The target is a DUF2478 domain-containing protein from Rhodocyclales.

Target sequence: MTAQTSSPLPIAAILYTPQDNIEMILMEAAAALGERGVRLGGVIQHDIGISANDPCAMELEDLSSGARFSLSQELGRGSEACRLDPDALARASMIVRNGLDQGADLVIFNKFGAQEAAGAGLRTEMGLAALAGTPLLTAVGHRFLPEWNDFTGGEGSLLQPTVASVLAWWNSLRGDA

Starting minibinder sequence: NSEIEKAIEELEEAYLEMYDIINTQKLSEKDMKEMEKTVLENLQIIFELIPKANPELKKKLKELMRIYKEFFRDNFANI

Backbone model:
Amino acid sequence: MTAQTSSPLPIAAILYTPQDNIEMILMEAAAALGERGVRLGGVIQHDIGISANDPCAMELEDLSSGARFSLSQELGRGSEACRLDPDALARASMIVRNGLDQGADLVIFNKFGAQEAAGAGLRTEMGLAALAGTPLLTAVGHRFLPEWNDFTGGEGSLLQPTVASVLAWWNSLRGDA
Amino acid sequence: NSEIEKAIEELEEAYLEMYDIINTQKLSEKDMKEMEKTVLENLQIIFELIPKANPELKKKLKELMRIYKEFFRDNFANI
């Protein structure tokens, strides 16, 4: 009986710094993958603060449908209302679960941040994708890299903050460079 | 727009200080809440400065706003 051969999980995070516009990188990577026929599930976020005249305004995009929704505009006062309410999180959770159920080729999560590091946020949905063997892409800053490594057991991939790095990772999963 | 340039410098320095602190120290719940409050207050200041700024300074303020929002979303927001 041989020990099971370790191989990289189909799980990646873009490692970024403040100098990287990670929201734009994820948006552009999702678009590039979609142009290649990849069926996407999950969510990315869009900063609409200037156009909504509210510094905290944001939208989430359901990558499977392209539908966008915003819950932050309805929290009242400007910057003190920068927290998403539970309805936004619940909807994001449902979007990810539906994408997994519908057989998405890749599920994208907007980020692995403080909530995910603490076991909350979309952490459960990331676990569901991992257990299903569905490729998973997210973004992580340096602060939460230890928790990301714990989540993946050190078996995930860390990507440079570029669209090219994401596409190279995706190509490596489809076969065999 | 000399005063806006000075405000940008102060906001950038505050950001760098908070970034360093949160990445190098274990903060109490109280200190985290104080930092969150500072981030939100500075976001509002940036937002209010944008319409007052010339095009060059507007671009800098918008980038600073992006950086502050990313910091807030990573460390304090629910999603």
């Amino acid at each position: 009986m041989t020990a099971q051969t370790s191989s990289p999980l189909p799980i990646a995070a873009i490692l970024y710094t403040p100098q990287d516009n990670i929201e734009m990188i994820l948006m552009e990577a999702a678009a590039a993958l979609g142009e290649r026929g990849v069926r996407l599930g999950g969510v990315i976020q869009h900063d609409i603060g200037i156009s909504a005249n509210d510094p905290c305004a944001m939208e989430l995009e359901d990558l499977s449908s392209g539908a966008r929704f915003s819950l932050s505009q309805e929290l009242g006062r400007g910057s003190e209302a920068c927290r998403l309410d539970p309805d936004a999180l619940a909807r994001a959770s449902m979007i990810v679960r539906n994408g997994l159920d519908q057989g998405a080729d890749l599920v994208i999560f907007n980020k692995f941040g403080a909530q995910e590091a603490a076991g909350a946020g979309l952490r459960t949905e990331m676990g569901l994708a991992a257990l299903a063997g569905t490729p998973l892409l997210t973004a992580v800053g340096h602060r939460f890299l230890p928790e990301w490594n714990d989540f993946t057991g050190g078996e995930g991939s860390l990507l440079q903050p570029t669209v090219a790095s994401v596409l190279a990772w995706w190509n490596s999963l489809r076969g065999d460079a | 727009n000399s005063e806006i340039e000075k405000a940008i410098e102060e906001l950038e320095e505050a950001y760098l200080e908070m970034y360093d602190i949160i990445n190098t120290q274990k903060l109490s719940e109280k200190d985290m809440k104080e930092m969150e409050k500072t981030v939100l207050e500075n976001l509002q200041i940036i937002f209010e400065l944008i319409p007052k700024a010339n095009p060059e300074l507007k671009k800098k303020l918008k980038e600073l706003m992006r950086i502050y929002k990313e910091f807030f979303r990573d460390n304090f927001a629910n999603i």

All structures and binding outcomes here are computed predictions, with no experiment behind them.

The first candidate carries N23Q and A77Y. The binder's Asn23 and Ala77 only graze the target, at Arg143 and Gln115 respectively. With these mutations, predicted binding would be compromised. Gln23 rests on Arg143, and Tyr77 hydrogen-bonds to the target backbone at Leu71, Arg83 and Leu84. However, the salt bridge from binder Glu36 to target Arg83 disappears, so making room for the ring may cost more than it gains.

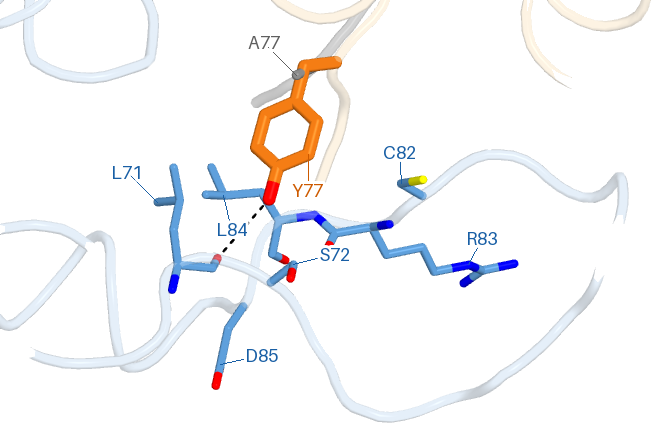
A77Y near target Leu71, Cys82, Arg83 and Leu84, with the old side chain gray, the new one orange and the target's residues blue. The close-ups each come from a single predicted structure, whose polar contacts are dashed; the description keeps to bonds found in a majority of the models.

Next come L40N, R66N and N78Q. The binder's Leu40 lies against target Ser79 and Cys82, Arg66 hydrogen-bonds to the backbone of target Pro18 and Asp20, and Asn78 skims target Leu84. After these mutations, the binder is expected to bind more loosely. Asn40 meets target Ala81 and Cys82 and Gln78 settles on Leu84, but Asn66 hardly reaches the Pro18 loop. Losing arginine's hydrogen bonds is a plausible cause.

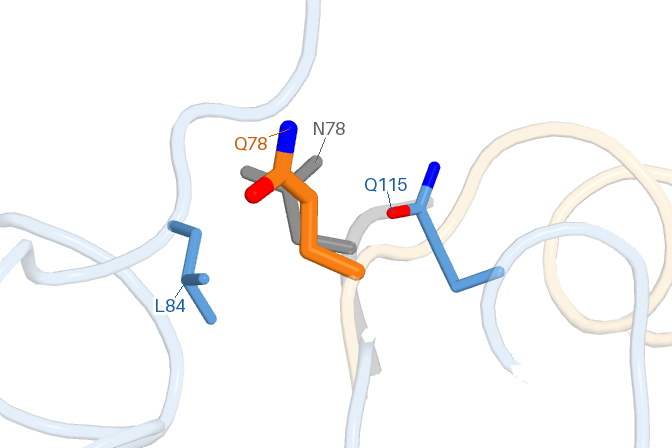
N78Q beside target Leu84 and Gln115.

K69E and F72Y both alter helix 3. The binder's Lys69 forms a salt bridge with target Asp47 and hydrogen-bonds to the backbone of Pro55 and Ala57, while Phe72 touches target Cys82. If the binder undergoes both mutations, the complex is predicted to form far less readily. Tyr72 moves to target Met58, and Glu69 places a negative charge beside Asp47, probably turning attraction into repulsion.

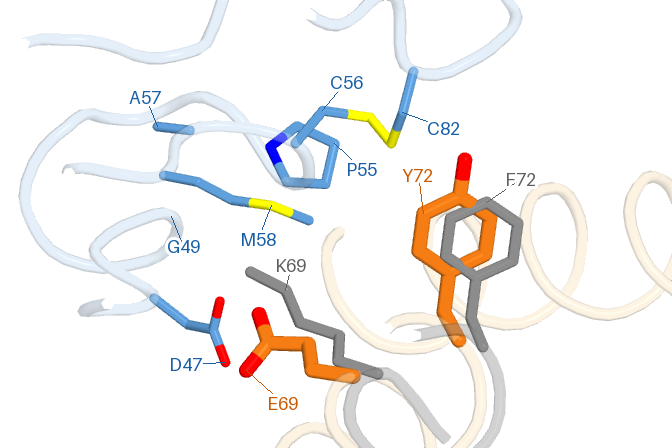
K69E and F72Y among target Asp47, Pro55, Met58 and Cys82.

Another candidate combines R66Y, R73Q and I79D. Binder Arg66 holds the target's Pro18 loop, Arg73 leans on target Met58, and Ile79 sits against target Leu84 and Leu122. If these mutations were made, predicted binding would be severely compromised. Gln73 keeps Met58, but Tyr66 trades the loop's hydrogen bonds for contact with target Glu23, and Asp79 leaves the leucines, which offer a charge little. Either loss could explain the drop.

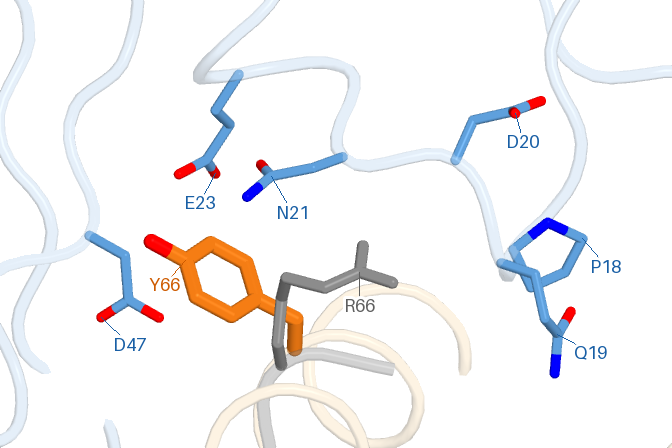
R66Y near target Pro18, Asp20, Asn21 and Glu23.

E36F, R73E and I79Y replace the binder residues that pair with target Arg83, touch Met58 and cover Leu84 and Leu122, respectively. After these mutations, the modelled binder holds more loosely. Its pose shifts, and Glu73 gains a salt bridge to target Lys111 and a hydrogen bond to Gln45. But Phe36 makes only glancing contact and Tyr79 finds no stable partner, which may outweigh those gains.

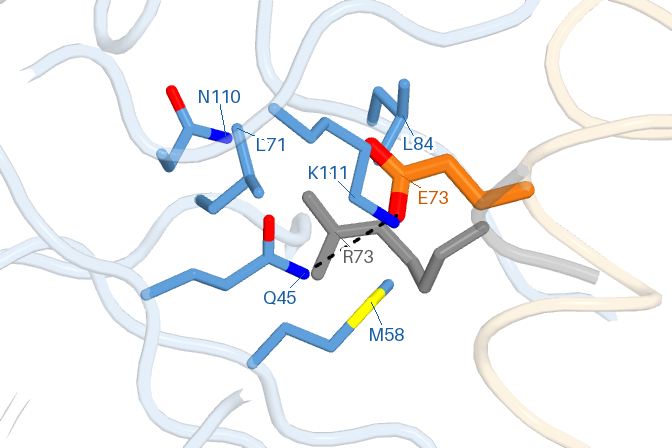
R73E with target Gln45, Met58 and Lys111.

L43M changes a binder residue that brushes target Ser79 and Cys82, and its companion R66E changes the arginine on the Pro18 loop. With both, the complex is expected to form much less readily. No reliable pose emerges, so contacts cannot show why, though a glutamate can neither donate arginine's hydrogen bonds nor sit comfortably near target Asp20.

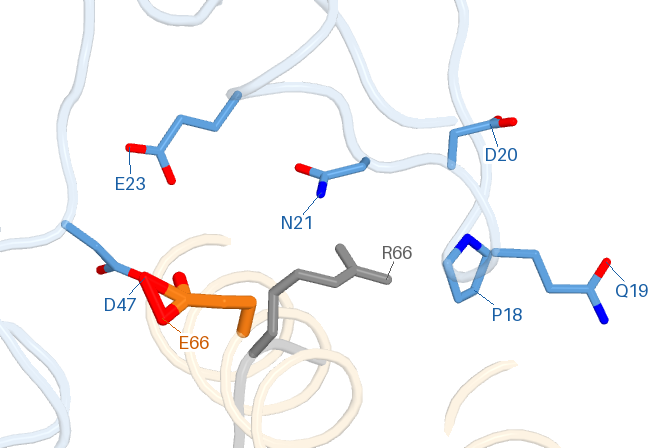
R66E near target Pro18, Asp20 and Glu23.

R66N returns alongside K69W and F72W, replacing the binder's contacts with the target's Pro18 loop, Asp47 and Cys82, respectively. If all three were made, predicted binding would suffer badly. The binder cannot be placed with confidence. Removing two polar anchors while adding two bulky rings may simply be too much.

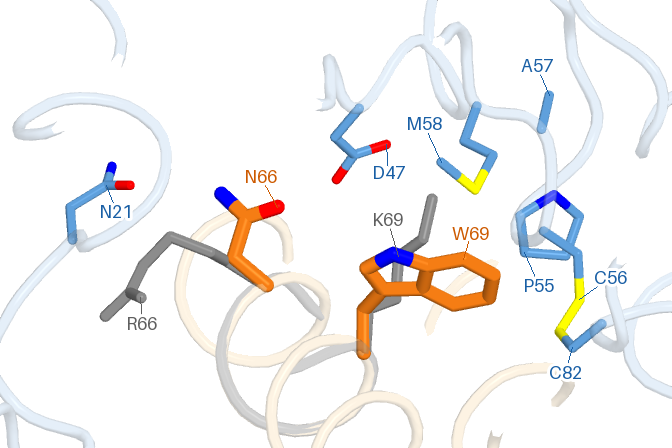
K69W and R66N overlaid on the incumbent's pose, near target Asn21, Asp47 and Pro55.

L43F and M65F introduce rings where binder Leu43 grazes target Ser79 and Cys82 and binder Met65 lies on target Ile50 and Pro55. After these mutations, the binder is predicted to bind less tightly. Phe43 reaches Pro55 and Cys82, and Phe65 keeps methionine's partners. The contacts do not explain the decline.

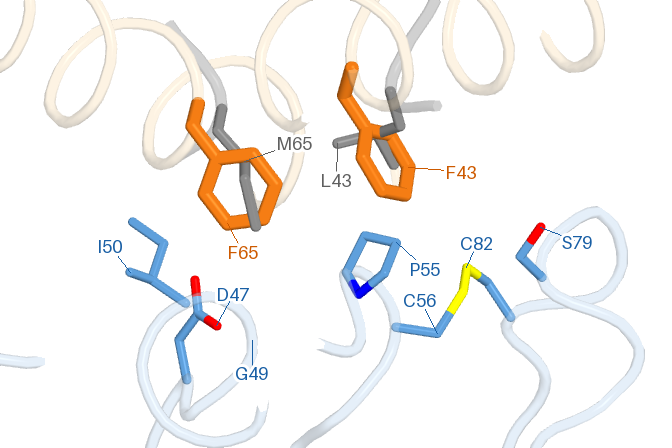
M65F and L43F around target Ile50, Pro55 and Cys82.

F47Y and F72W enlarge existing rings. Binder Phe47 covers target Asn53, Asp54 and Pro55, and Phe72 meets Cys82. If the binder undergoes this pair, the complex is expected to form about as readily, and the incumbent stays. Tyr47 retains only Pro55, while Trp72 reaches target Met58 and Leu84. Gains and losses may cancel, and the result suggests that F72W alone did not cause the earlier collapse.

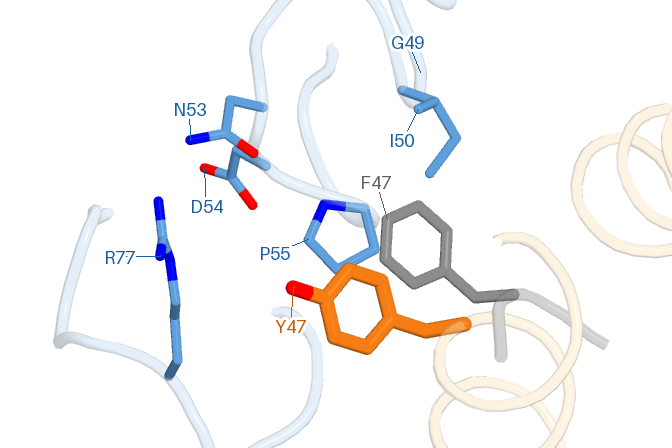
F47Y beside target Asn53, Asp54 and Pro55.

Y15V, K69L and I79L follow. Binder Tyr15 rests on target Pro18, Lys69 pairs with Asp47, and Ile79 touches Leu84 and Leu122. If these mutations were made, predicted binding would be greatly weakened. Leu79 still finds hydrophobic partners in target Leu60 and Leu84, but Val15 loses touch and Leu69 only skims Asp47. Binder Arg73 takes up a salt bridge to Asp47, apparently without replacing all that the lysine provided.

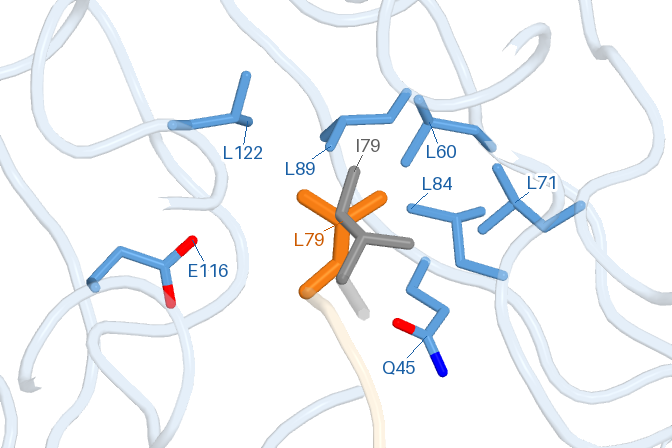
I79L among target Leu60, Leu84 and Leu122.

The next candidate brings together F47E, R73I and I79F. Binder Phe47 lies along target Asn53 to Pro55, Arg73 on Met58, and Ile79 on Leu84 and Leu122. After these mutations, the binder is predicted to bind tighter, and this becomes the incumbent. The pose shifts: Glu47 hydrogen-bonds to the backbone of target Ala52, Ile73 contacts target Cys56 and Met58, and Phe79 nestles among target Cys56, Leu71, Ser72, Arg83 and Leu84.

Broader nonpolar packing plausibly helps, although no mutation can claim the gain alone. Tyrosine at binder position 79 found no such seat, perhaps because its hydroxyl is costly to bury or because its companion mutations differed. The Glu36 salt bridge to target Arg83 is gone, so it appears dispensable in this pose.

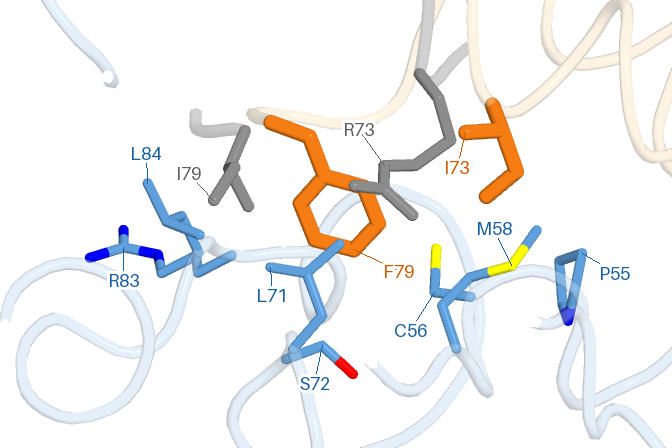
I79F and R73I with target Cys56, Met58, Leu71, Arg83 and Leu84.

Q44N and E70D each shorten a side chain of the new incumbent. Binder Gln44 grazes target Ala52 and Asn53, while Glu70 now touches target Pro18 and forms a salt bridge with Lys111. With this pair, the modelled complex forms less readily. Asn44 loses contact and Asp70 scarcely reaches either partner, suggesting that length matters even when the chemistry is preserved.

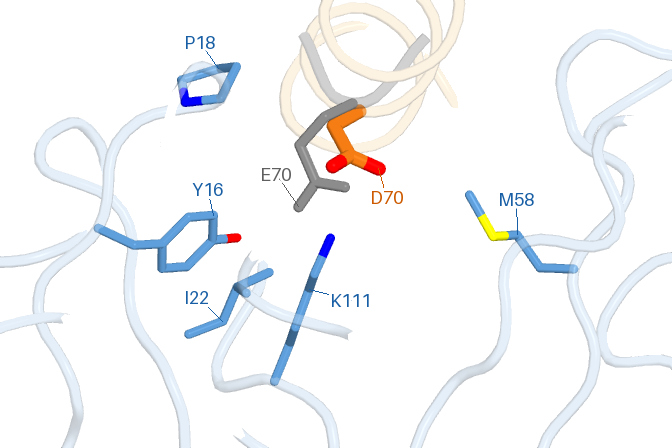
E70D near target Tyr16, Pro18 and Lys111.

Another candidate carries R66Q, I67K and F79N. Binder Arg66 hydrogen-bonds to the backbone of target Pro18 and Gln19, Ile67 rests on the same residues, and Phe79 lies against target Leu71 and Leu84. If these mutations were made, predicted binding would be deeply compromised. No trustworthy pose results, possibly because two separate footholds are disturbed at once.

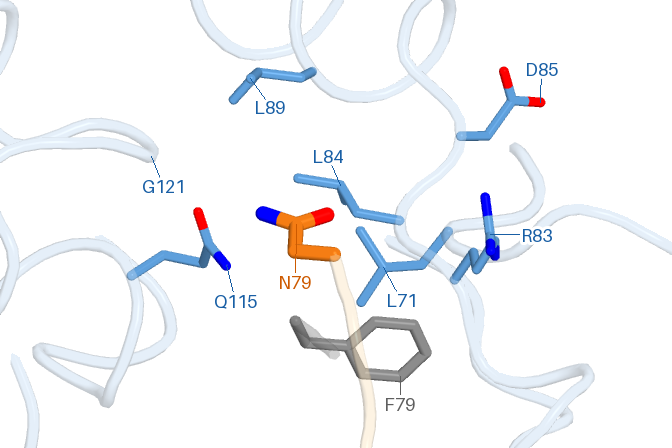
F79N overlaid on the incumbent's pose, near target Leu71, Arg83 and Leu84.

E36I and Q44A fall in helix 2, where binder Glu36 now hydrogen-bonds to target Ser79 and Gln44 brushes Ala52 and Asn53. After these mutations, the binder is expected to bind far more loosely. Ile36 has no lasting contact, Ala44 barely meets Ala52, and binder Phe79 loses target Ser72 and Arg83. The Ser79 bond may help steady the pose, though these modest changes hardly account for so large a drop.

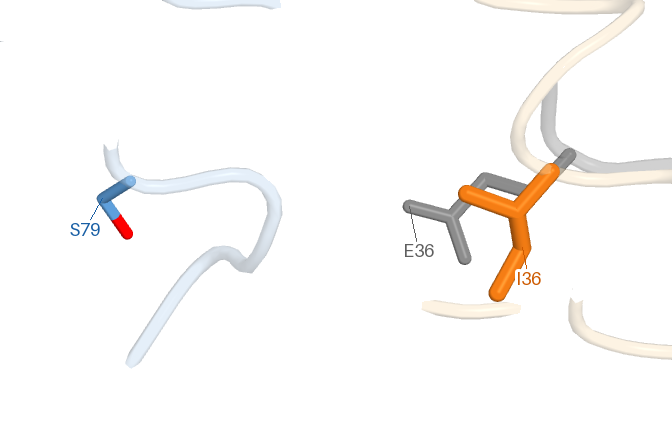
E36I beside target Ser79.

Y15N and Y19T remove rings from helix 1. Binder Tyr15 touches target Pro18 and Gln19, and Tyr19 touches Thr17 and Pro18. If the binder undergoes both, the complex is predicted to form about as readily, so neither is kept. Thr19 only grazes Pro18, but Asn15 hydrogen-bonds to Gln19, which may offset the lost packing.

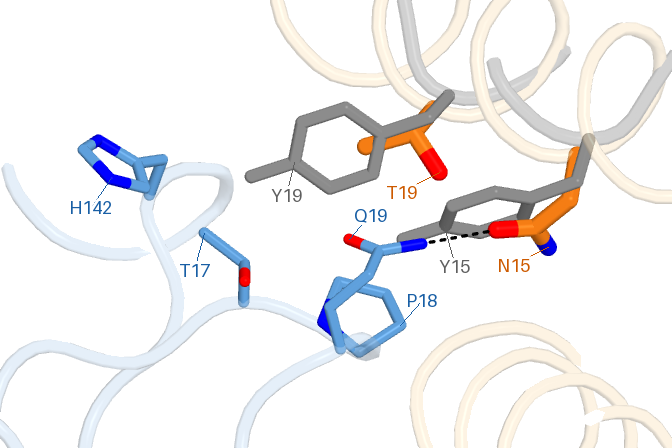
Y15N and Y19T near target Thr17, Pro18 and Gln19.

E70Q and N78P come next. Binder Glu70 touches target Pro18 and pairs with Lys111, while Asn78 shares a backbone hydrogen bond with target Cys82. With these mutations, predicted binding would be improved, and the candidate becomes the incumbent. Gln70 gives up the salt bridge but lies against target Tyr16 and Pro18, and Pro78 contacts Cys82, Arg83 and Leu84. Glutamine keeps the reach that aspartate lacked, and proline may stiffen the loop that presents Phe79, but their contributions cannot be separated.

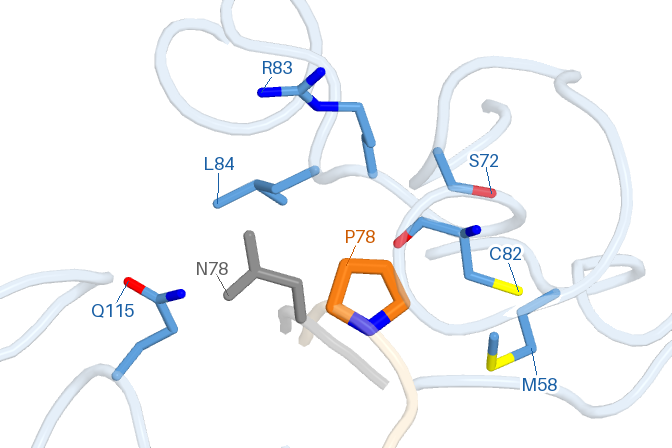
N78P with target Cys82, Arg83 and Leu84.

Y15I and R66I are tried on this incumbent, whose Tyr15 rests on target Pro18 and whose Arg66 hydrogen-bonds to the backbone of Pro18, Gln19 and Asp20. After these mutations, the binder is predicted to bind much more loosely. Neither isoleucine keeps a steady contact. Since Tyr15 proved replaceable earlier, the arginine's lost hydrogen bonds are the likelier cause.

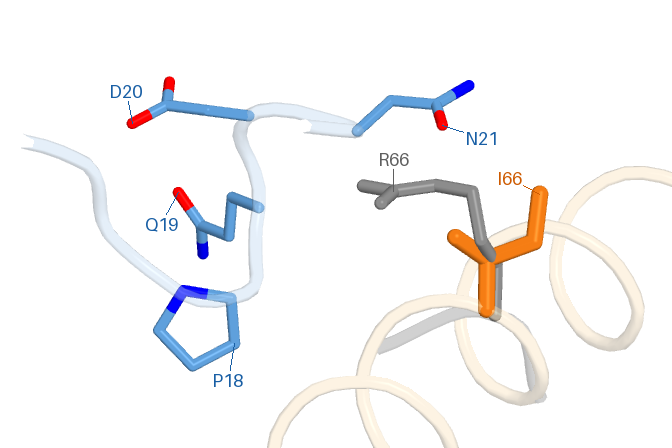
R66I beside target Pro18, Gln19, Asp20 and Asn21.

The best design overall carries F47E, E70Q, R73I, N78P and I79F. Its modelled interface is confident, and its predicted binding is far better than the starting binder's.

Final sequence: NSEIEKAIEELEEAYLEMYDIINTQKLSEKDMKEMEKTVLENLQIIEELIPKANPELKKKLKELMRIYKQFFIDNFAPF

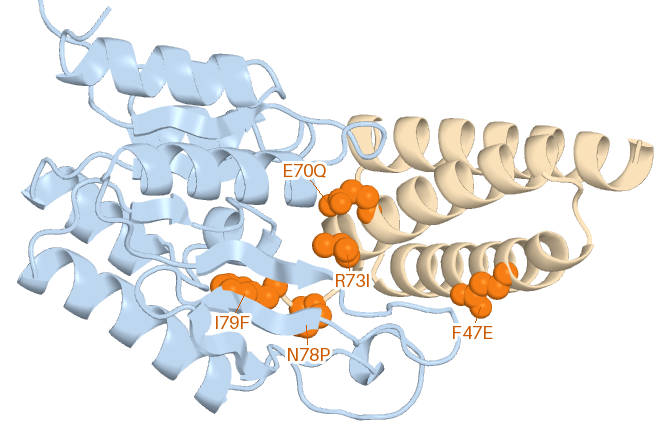
The whole final complex, with the target pale blue, the binder pale orange and side chains that differ from the start as orange spheres.

For this target, the predictions favor two long, positive side chains on binder helix 3: Arg66 for the backbone of target Pro18 to Asp20, and Lys69 for target Asp47. Every candidate replacing either fares worse, although always with other mutations present. Nearby, they favor the reach of Gln70 toward target Tyr16 and Pro18, and nonpolar Ile73 against target Ile50 and Met58. Binder Asp74 hydrogen-bonds to target Tyr16, and Asn23 and Asn75 to target Arg143.

At the binder's tail, the predictions favor Pro78 followed by a hydrophobic ring, Phe79, which ends up among target Leu60, Leu71, Leu84, Leu89 and Leu122. On helix 2, they favor Glu36 and Glu47, hydrogen-bonding to the backbone of target Ser79 and Ala52. Binder positions 15, 19 and 72 appear more tolerant. The changes to avoid, as modelled, are acidic residues at binder positions 66 and 69, polar ones at 79, hydrophobic ones at 36, shorter ones at 44 and 70, and bulk added merely to gain contact.